# Side-chain changes in a nanobody directed at an SCP2 domain

A surface rich in glycine and alanine poses a chemical problem for a binder, because it offers few large side chains to grip. The site considered here, on an SCP2 domain-containing protein from Alphaproteobacteria, is such a surface. Its helices and loops present small residues and backbone groups, interspersed with some hydrophobic and charged side chains.

The target sequence is: MGDAHAHAGAAAFEGRMDISGSGFWDLLVAAAADDADLCGKAAHARACAFAVRIDDAQHLLEFHRGVLARLEGKDLTGIRFSISGPRSEWEKVITGAIPYARAINVFHGRLRVEGDALSVLWMTPALWQLWRVSARLVGGIGHG

The starting nanobody is: EVQLVESGGGLVQAGGSLRLSCVASGITSSRKSMAWYRQPPGNERDWVATITKSGSPYADSVKGRFTVSRDNAKNTLYLQMNSLEPEDTATYYCWDFKRQIWGQGTLVTVSS

Co-folded model of the target and the binder:
Amino acid sequence: MGDAHAHAGAAAFEGRMDISGSGFWDLLVAAAADDADLCGKAAHARACAFAVRIDDAQHLLEFHRGVLARLEGKDLTGIRFSISGPRSEWEKVITGAIPYARAINVFHGRLRVEGDALSVLWMTPALWQLWRVSARLVGGIGHG
Amino acid sequence: EVQLVESGGGLVQAGGSLRLSCVASGITSSRKSMAWYRQPPGNERDWVATITKSGSPYADSVKGRFTVSRDNAKNTLYLQMNSLEPEDTATYYCWDFKRQIWGQGTLVTVSS
């Protein structure tokens, strides 16, 4: 069986995005609005605001009725949980190199989830899909 | 087979403007997402802007100066670049998320 070009036309590589930058999170919010699976999973969750912390950078997000949005204010009283960790671990999750569940594992993962446990439980299916959306944006890989 | 062909690059003085085009040849369908990237000499391809169904987000460094748009009838993606700076010097590429292909690139050089 030869070494025929079974994957002719495959792109050599993804471009680079600054995942700590505001522009990337604007892109993710826009892409989330176009993903029907994410909208469906988020529609069943309570309205929930959360923080993504990448080293010293912070991005405040909220799911409300299936819609992901950026929060511009500094009102942290509405934040139910945070996901924090180093850029290197976030890059693996956002590109799909490792599953989100592995990154938040308390024994082996480098992302820490802190806050209201029920909010985290309710948001978990939507969070898993959100990182699949991000992987399509930054990698172009795994789009099916 | 679909190919992407960028054009419109050239030499321009700082403060000037250029409009880049990316034409998709072959059989195409409406695209939800296409993007512009740029590769400065000796560097990696950095994201510039994406056009999606829901909006057109921009990298922080170009926000307010660059505008992405498309003409679906002509299968063409555009990048309007205003207030150009020497740091914008790069080869500009378009990317098709669905087909996972790059164009060949068009060189933009911004002089002082």

Numbering runs sequentially along each chain and follows no antibody scheme. Target residues are labelled as such, and all others belong to the nanobody. Every structure is computed, and every effect comes from comparing predicted interfaces, with nothing measured. Each mutant is built from and compared with the parent, meaning the best design up to that point.

At the outset, the nanobody's framework lies against the target loop around R16. CDR2 meets the helix running through target D26, L27, A30 and D34, while CDR3 reaches target L137 and G140.

## The CDR3 and CDR2 contacts

The first mutant carries W95F, at a CDR3 tryptophan that rests on target G140. The substitution greatly reduces predicted affinity, and the model no longer places the nanobody with confidence. Glycine leaves the backbone exposed to a flat ring, and the broad indole probably covers it better than a phenyl group, which also lacks a hydrogen-bond donor.

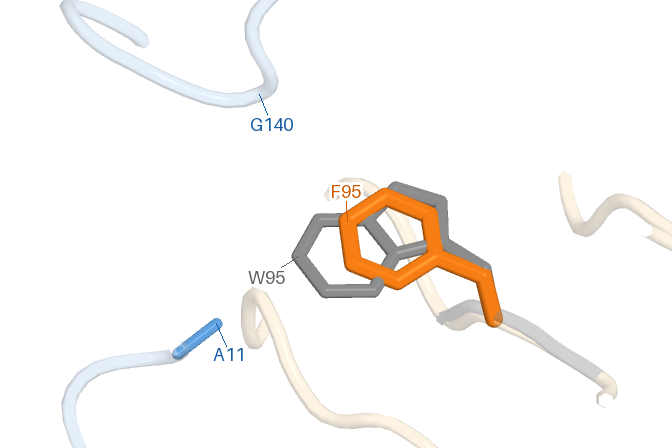
W95F is laid onto the parent's pose near target A11 and G140, with the old side chain in gray, the new one in orange and target residues in blue. Throughout, dashed lines are the polar contacts of just the one model drawn; the text goes by what most predictions agree on, which may be fewer bonds.

The next mutant pairs S54G with F97A. In CDR2, S54 touches target A30 and hydrogen-bonds to target D34, while in CDR3, F97 leans on target L137. From what the model says, the pair likely diminishes binding severely. No reliable arrangement of the complex emerges. A hydroxyl and an aromatic ring disappear together, and either loss could be responsible.

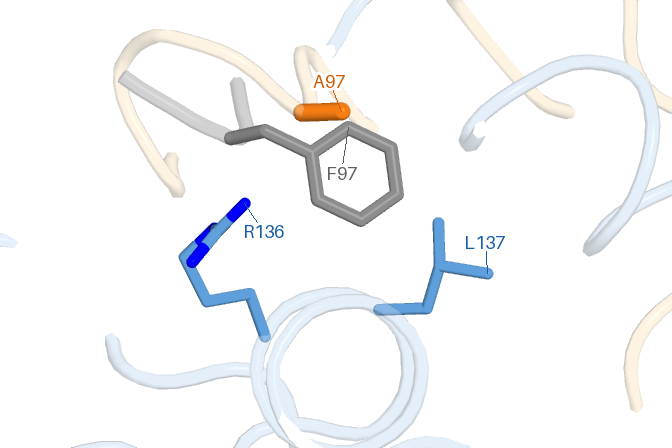
F97A is shown with target R136 and L137.

P57G and Y58A alter neighbours in CDR2, where P57 sits against target D26 and L27 and Y58 only grazes target G23. For predicted binding, the combination is very harmful, leaving the nanobody's position uncertain. Glycine may loosen the loop and remove the carbon surface facing the leucine, although this mutant cannot separate the two changes.

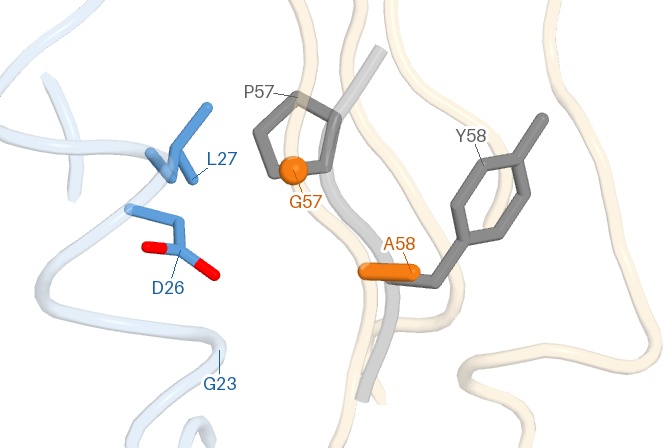
P57G and Y58A are shown with target G23, D26 and L27.

## The borders of the site

S54G appears again, now with Q100R. S54 is the partner of target A30 and D34, and Q100, in CDR3, lies on target G140 and hydrogen-bonds to its backbone. Due to these changes, the modelled interaction is undermined, plainly but less severely than in the preceding mutants.

G54 has no lasting contact with the target. R100 keeps a hydrogen bond to the backbone of target G140 and forms a main-chain bond with target A11, while framework W102 gains a bond to the backbone of target A12. These gains may fail to repay the loss at target D34, but the arginine could also carry a cost of its own.

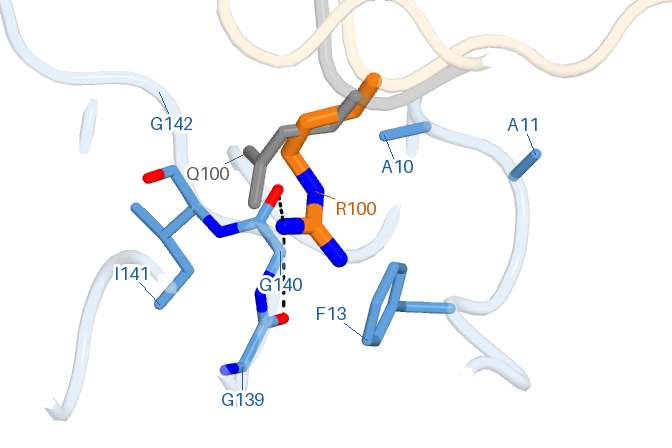
Q100R is shown among target A11, F13 and the stretch from G139 to G142.

Y58W enlarges the CDR2 residue that just brushes target G23. Under this change, the interface is expected to become much weaker, and no trustworthy pose remains. So marginal a contact does not explain the result. The indole may instead be hard to accommodate within the nanobody itself.

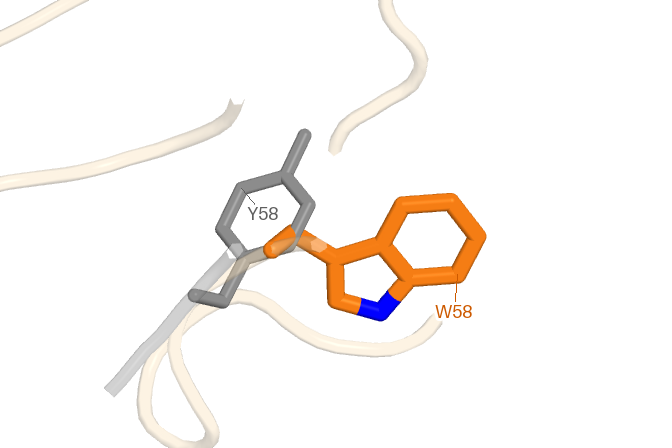
Y58W is shown with no target residue close enough to be drawn.

F97V and Q100I put branched aliphatic groups in place of the ring on target L137 and the amide at target G140. The substitutions sharply reduce predicted affinity, and the complex cannot be modelled with confidence. Valine has less reach than phenylalanine, and an isoleucine side chain cannot hydrogen-bond, so either change offers a plausible cause.

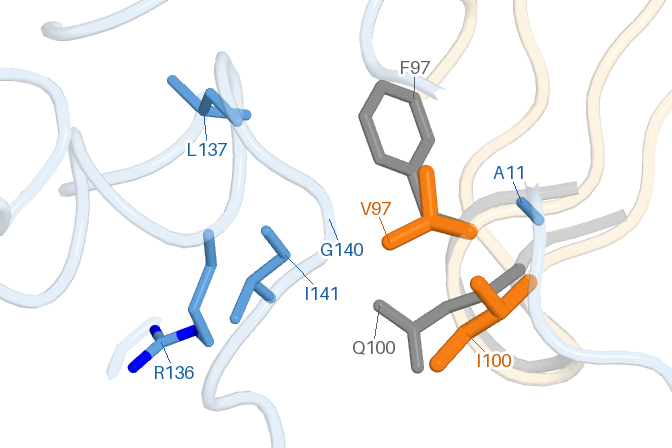
F97V and Q100I are laid onto the parent's pose near target A11, L137, G140 and I141.

K53Y and S54N change the tip of CDR2, where K53 lies against target D34 and S54 bonds to that aspartate beside target A30. From what the model says, the pair likely diminishes binding by a wide margin, with no settled placement. Tyrosine removes a positive charge near the carboxylate, and asparagine may be too long to reproduce the serine's geometry. Their effects cannot be told apart.

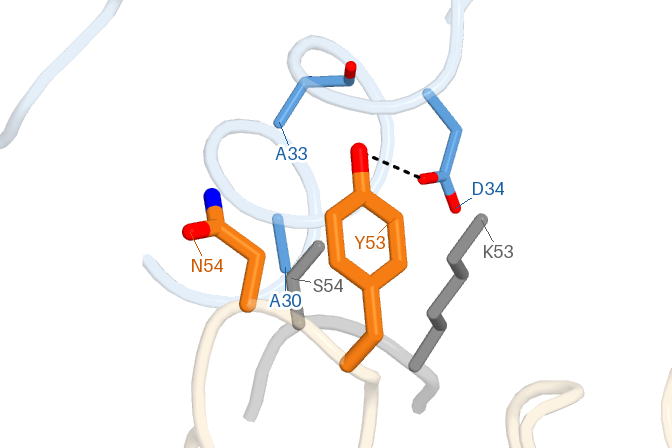
K53Y and S54N are shown with target A30, A33 and D34.

T50K and F97L affect the residues covering target L27 and target L137, respectively. For predicted binding, the two together are strongly harmful, and the docking becomes unreliable. Lysine would bring a charge against a hydrophobic surface, which is usually costly. Leucine keeps position 97 nonpolar but gives up the flat ring, and may share the blame.

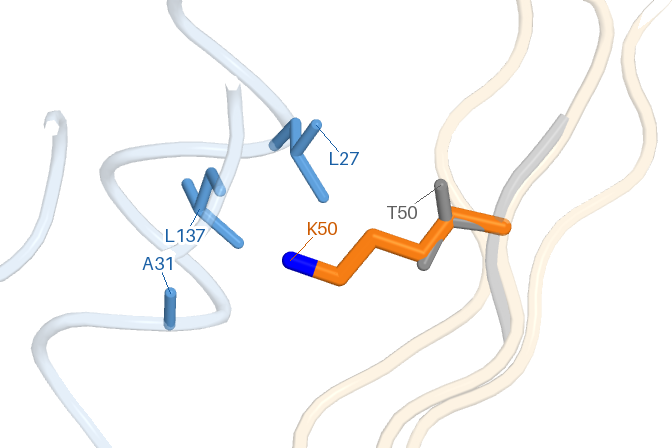
T50K is laid onto the parent's pose near target L27, A31 and L137.

S54Y, made alone, replaces the small hydroxyl-bearing residue at target A30 and D34 with a large one. Due to this change, the computed interaction is badly undermined, and the model finds no convincing pose. Tyrosine carries its hydroxyl much farther from the backbone, so it probably misses the aspartate while its ring crowds the helix.

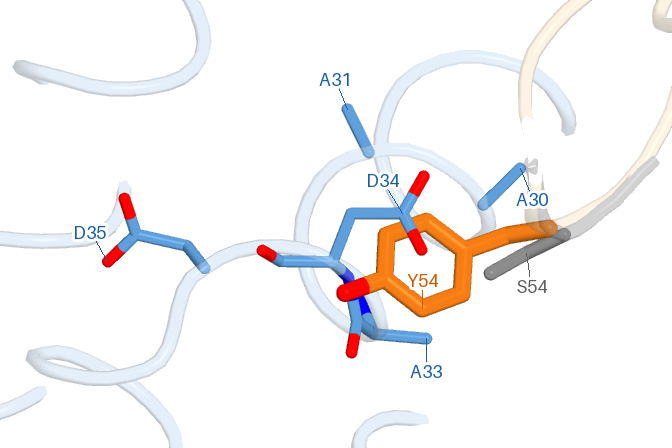
S54Y is laid onto the parent's pose near target A30, A33, D34 and D35.

## The surface around target L27 and L137

Y58A is next combined with F97Y, trimming the residue that skims target G23 and adding a hydroxyl to the ring on target L137. Under these changes, the interface is predicted to become stronger. This mutant becomes the parent, and both changes are carried forward.

A58 still skims target G23, Y97 still lies on target L137, and Q100 loses its hydrogen bond to the backbone of target G140. These contacts do not account for the gain, and neither change can claim it alone. Keeping a ring at 97 does distinguish this mutant from those with alanine, valine or leucine there. Since A58 is tolerated here, P57G also becomes the likelier cause of the earlier loss with Y58A.

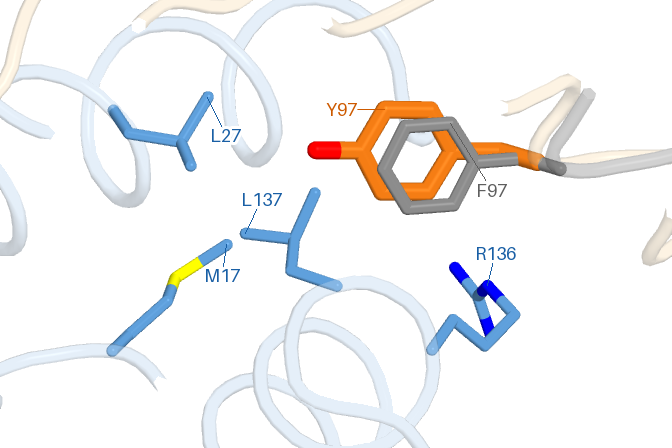
F97Y is shown with target M17, L27, R136 and L137.

T50I and A58G enlarge the residue on target L27 and remove the methyl group from the one bordering target G23. The substitutions greatly reduce predicted affinity, leaving no dependable model of the complex. Isoleucine should suit a leucine chemically, but the space may fit only something as compact as threonine. Alternatively, glycine may make CDR2 too flexible.

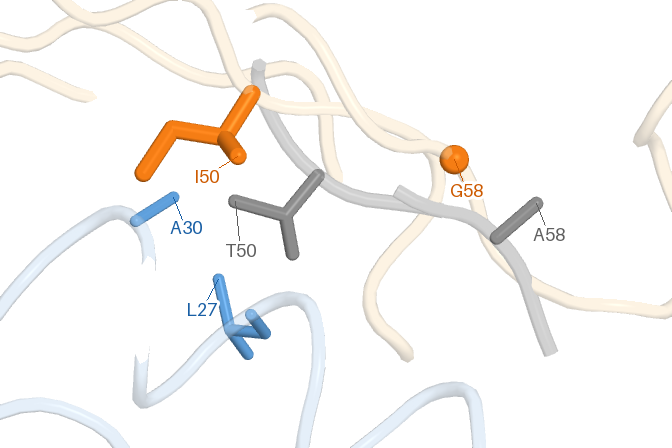
T50I and A58G are shown with target L27 and A30.

P57A replaces the proline lying against target D26 and L27. From what the model says, it likely enhances binding, and it is retained in the new parent. A57 preserves both contacts. Elsewhere in CDR2, T52 and the backbone of S54 gain hydrogen bonds to target D34, while S54 gives up its contact with target A30.

Removing the proline ring appears to let the loop settle toward the aspartate. Unlike the glycine tried earlier, alanine keeps a methyl group for packing and still restrains the backbone.

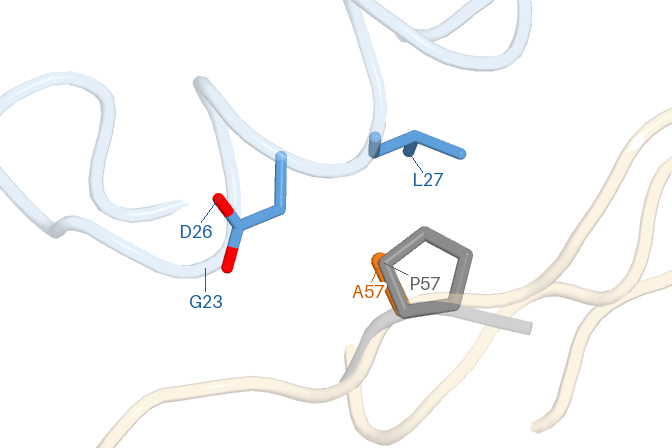
P57A is shown with target G23, D26 and L27.

## Target D34 and the surrounding loops

T52S removes a methyl group from the CDR2 threonine that now hydrogen-bonds to target D34. For predicted binding, this is very harmful, and confidence in the pose is lost. Serine retains the hydroxyl, so that group is evidently not enough. The branched shape of threonine probably fills space or steadies the loop.

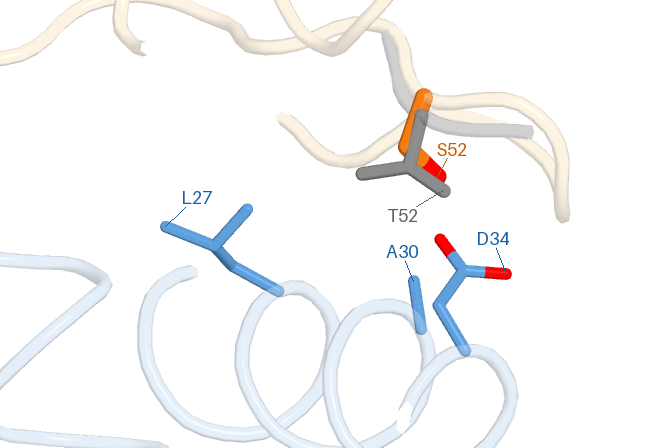
T52S is shown with target L27, A30 and D34.

S33A in CDR1 and G55A in CDR2 change residues that have no persistent contact with the target. With this pair, the modelled interaction is essentially undisturbed, and the parent is kept. A33 remains out of contact, A55 lightly touches target A30, and the backbone of S54 loses its bond to target D34. Both changes may be mild, or small gains and losses may cancel.

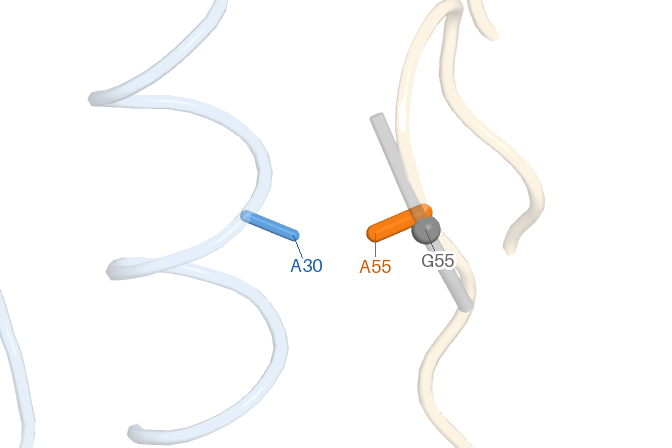
G55A is shown with target A30.

S54Y returns in the current parent, where S54 bonds to target D34 through both its side chain and its backbone. Under this change, the interface is expected to become far weaker, again without a credible pose. The same result in two backgrounds suggests that the loop tip has too little room for a ring.

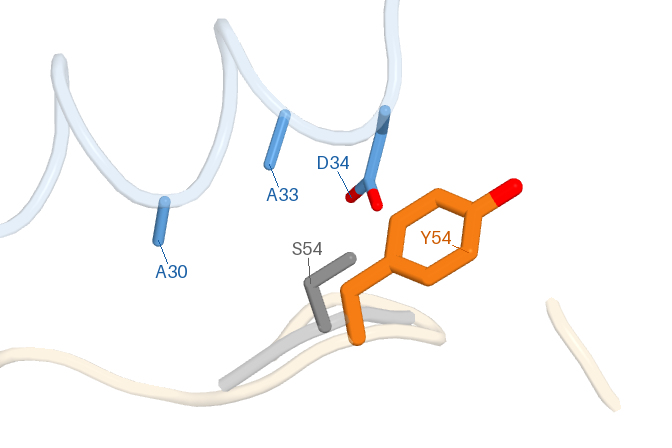
S54Y is laid onto the current parent's pose near target A30, A33 and D34.

S33A is then paired with T52I, combining the change at the noncontacting CDR1 serine with replacement of the threonine bonded to target D34. The substitutions enhance predicted affinity, and both pass into the new parent. I52 gives up the hydrogen bond and nestles against target A30 and A31, while A33 still makes no steady contact.

The isoleucine is the likelier contributor, although it is not tested alone. Together with T52S, the result suggests that branched nonpolar bulk matters more here than a hydroxyl. The small target alanines leave room for it and offer methyl groups to pack against.

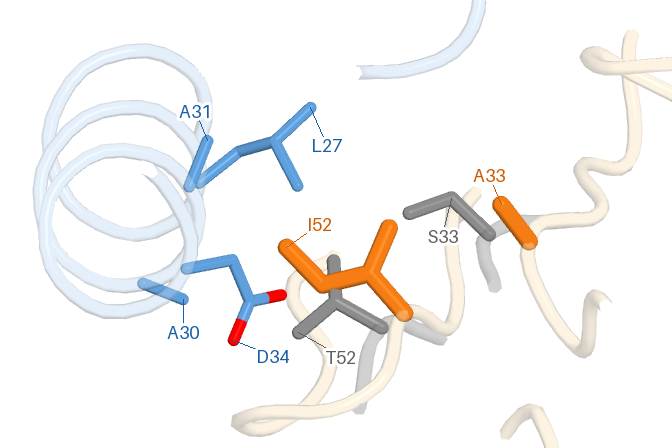
T52I and S33A are shown with target L27, A30, A31 and D34.

G55A is combined with Y97F. In this parent, G55 just reaches target A30, while Y97 lies along target G140, I141 and G142 and shares a main-chain hydrogen bond with the last of these. From what the model says, the pair likely diminishes binding drastically, and the nanobody has no assured placement.

G55A is tolerated earlier alongside S33A, which points toward the lost tyrosine hydroxyl, perhaps as a help in positioning the ring. The inference is uncertain, because the main-chain bond needs no hydroxyl and A55 may fit differently beside I52.

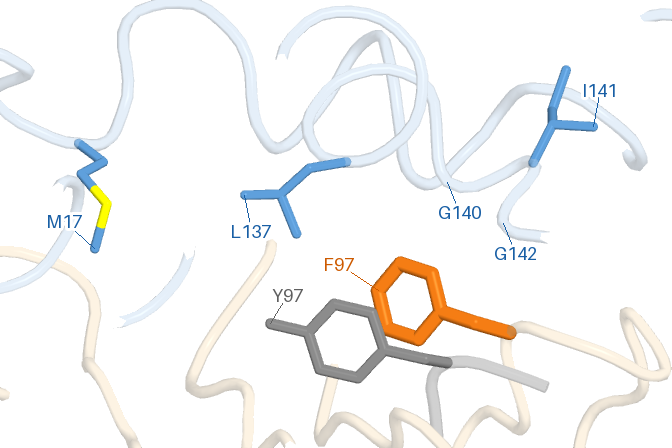
Y97F is shown with target M17, L137, G140, I141 and G142.

## What the target asks of a binder

The best design overall carries S33A, T52I, P57A, Y58A and F97Y. Its interface is modelled with confidence, and its predicted binding is far better than that of the starting nanobody.

Its sequence is: EVQLVESGGGLVQAGGSLRLSCVASGITSSRKAMAWYRQPPGNERDWVATIIKSGSAAADSVKGRFTVSRDNAKNTLYLQMNSLEPEDTATYYCWDYKRQIWGQGTLVTVSS

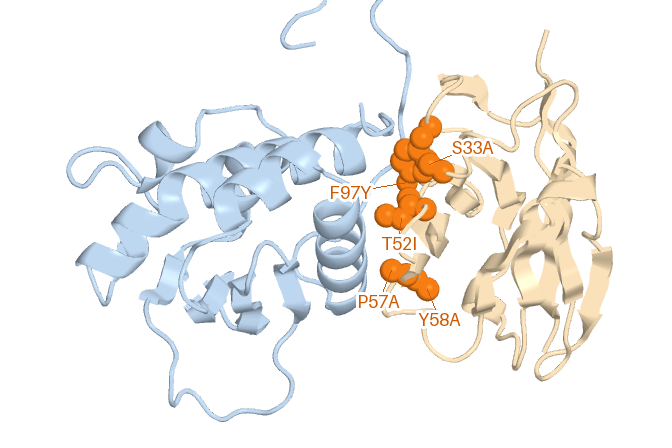
The final complex is shown with the target in pale blue, the binder in pale orange and the side chains that differ from the start as orange spheres.

The framework provides a base that no mutant tests. E44 and D46 form salt bridges with target R16, and R45 and W47 pair with its backbone. W47 also covers target M17, G23, F24 and L27, while Y37 and W102 meet target F13. D60 bonds to the backbone of target S22 and G23, and K63 forms a salt bridge with target D26.

Along the helix, the predictions favor closely fitted side chains: threonine at 50 and alanine at 57 against target L27, and a branched hydrophobic residue at 52 over target A30 and A31. At target D34 they favor keeping K53 and the small hydrogen-bonding S54. Alanine serves at the peripheral positions 33 and 58. Against the target loop from G140 to G142, they favor broad aromatics with polar groups, W95 and Y97, with Q100 bonding to the backbone.

The predictions argue most directly against phenylalanine at 95, serine at 52, tyrosine at 54 and tryptophan at 58. With less certainty, since these changes come only in pairs, they also disfavor lysine or isoleucine at 50, glycine at 54, 57 or 58, and loss of the aromatic ring at 97.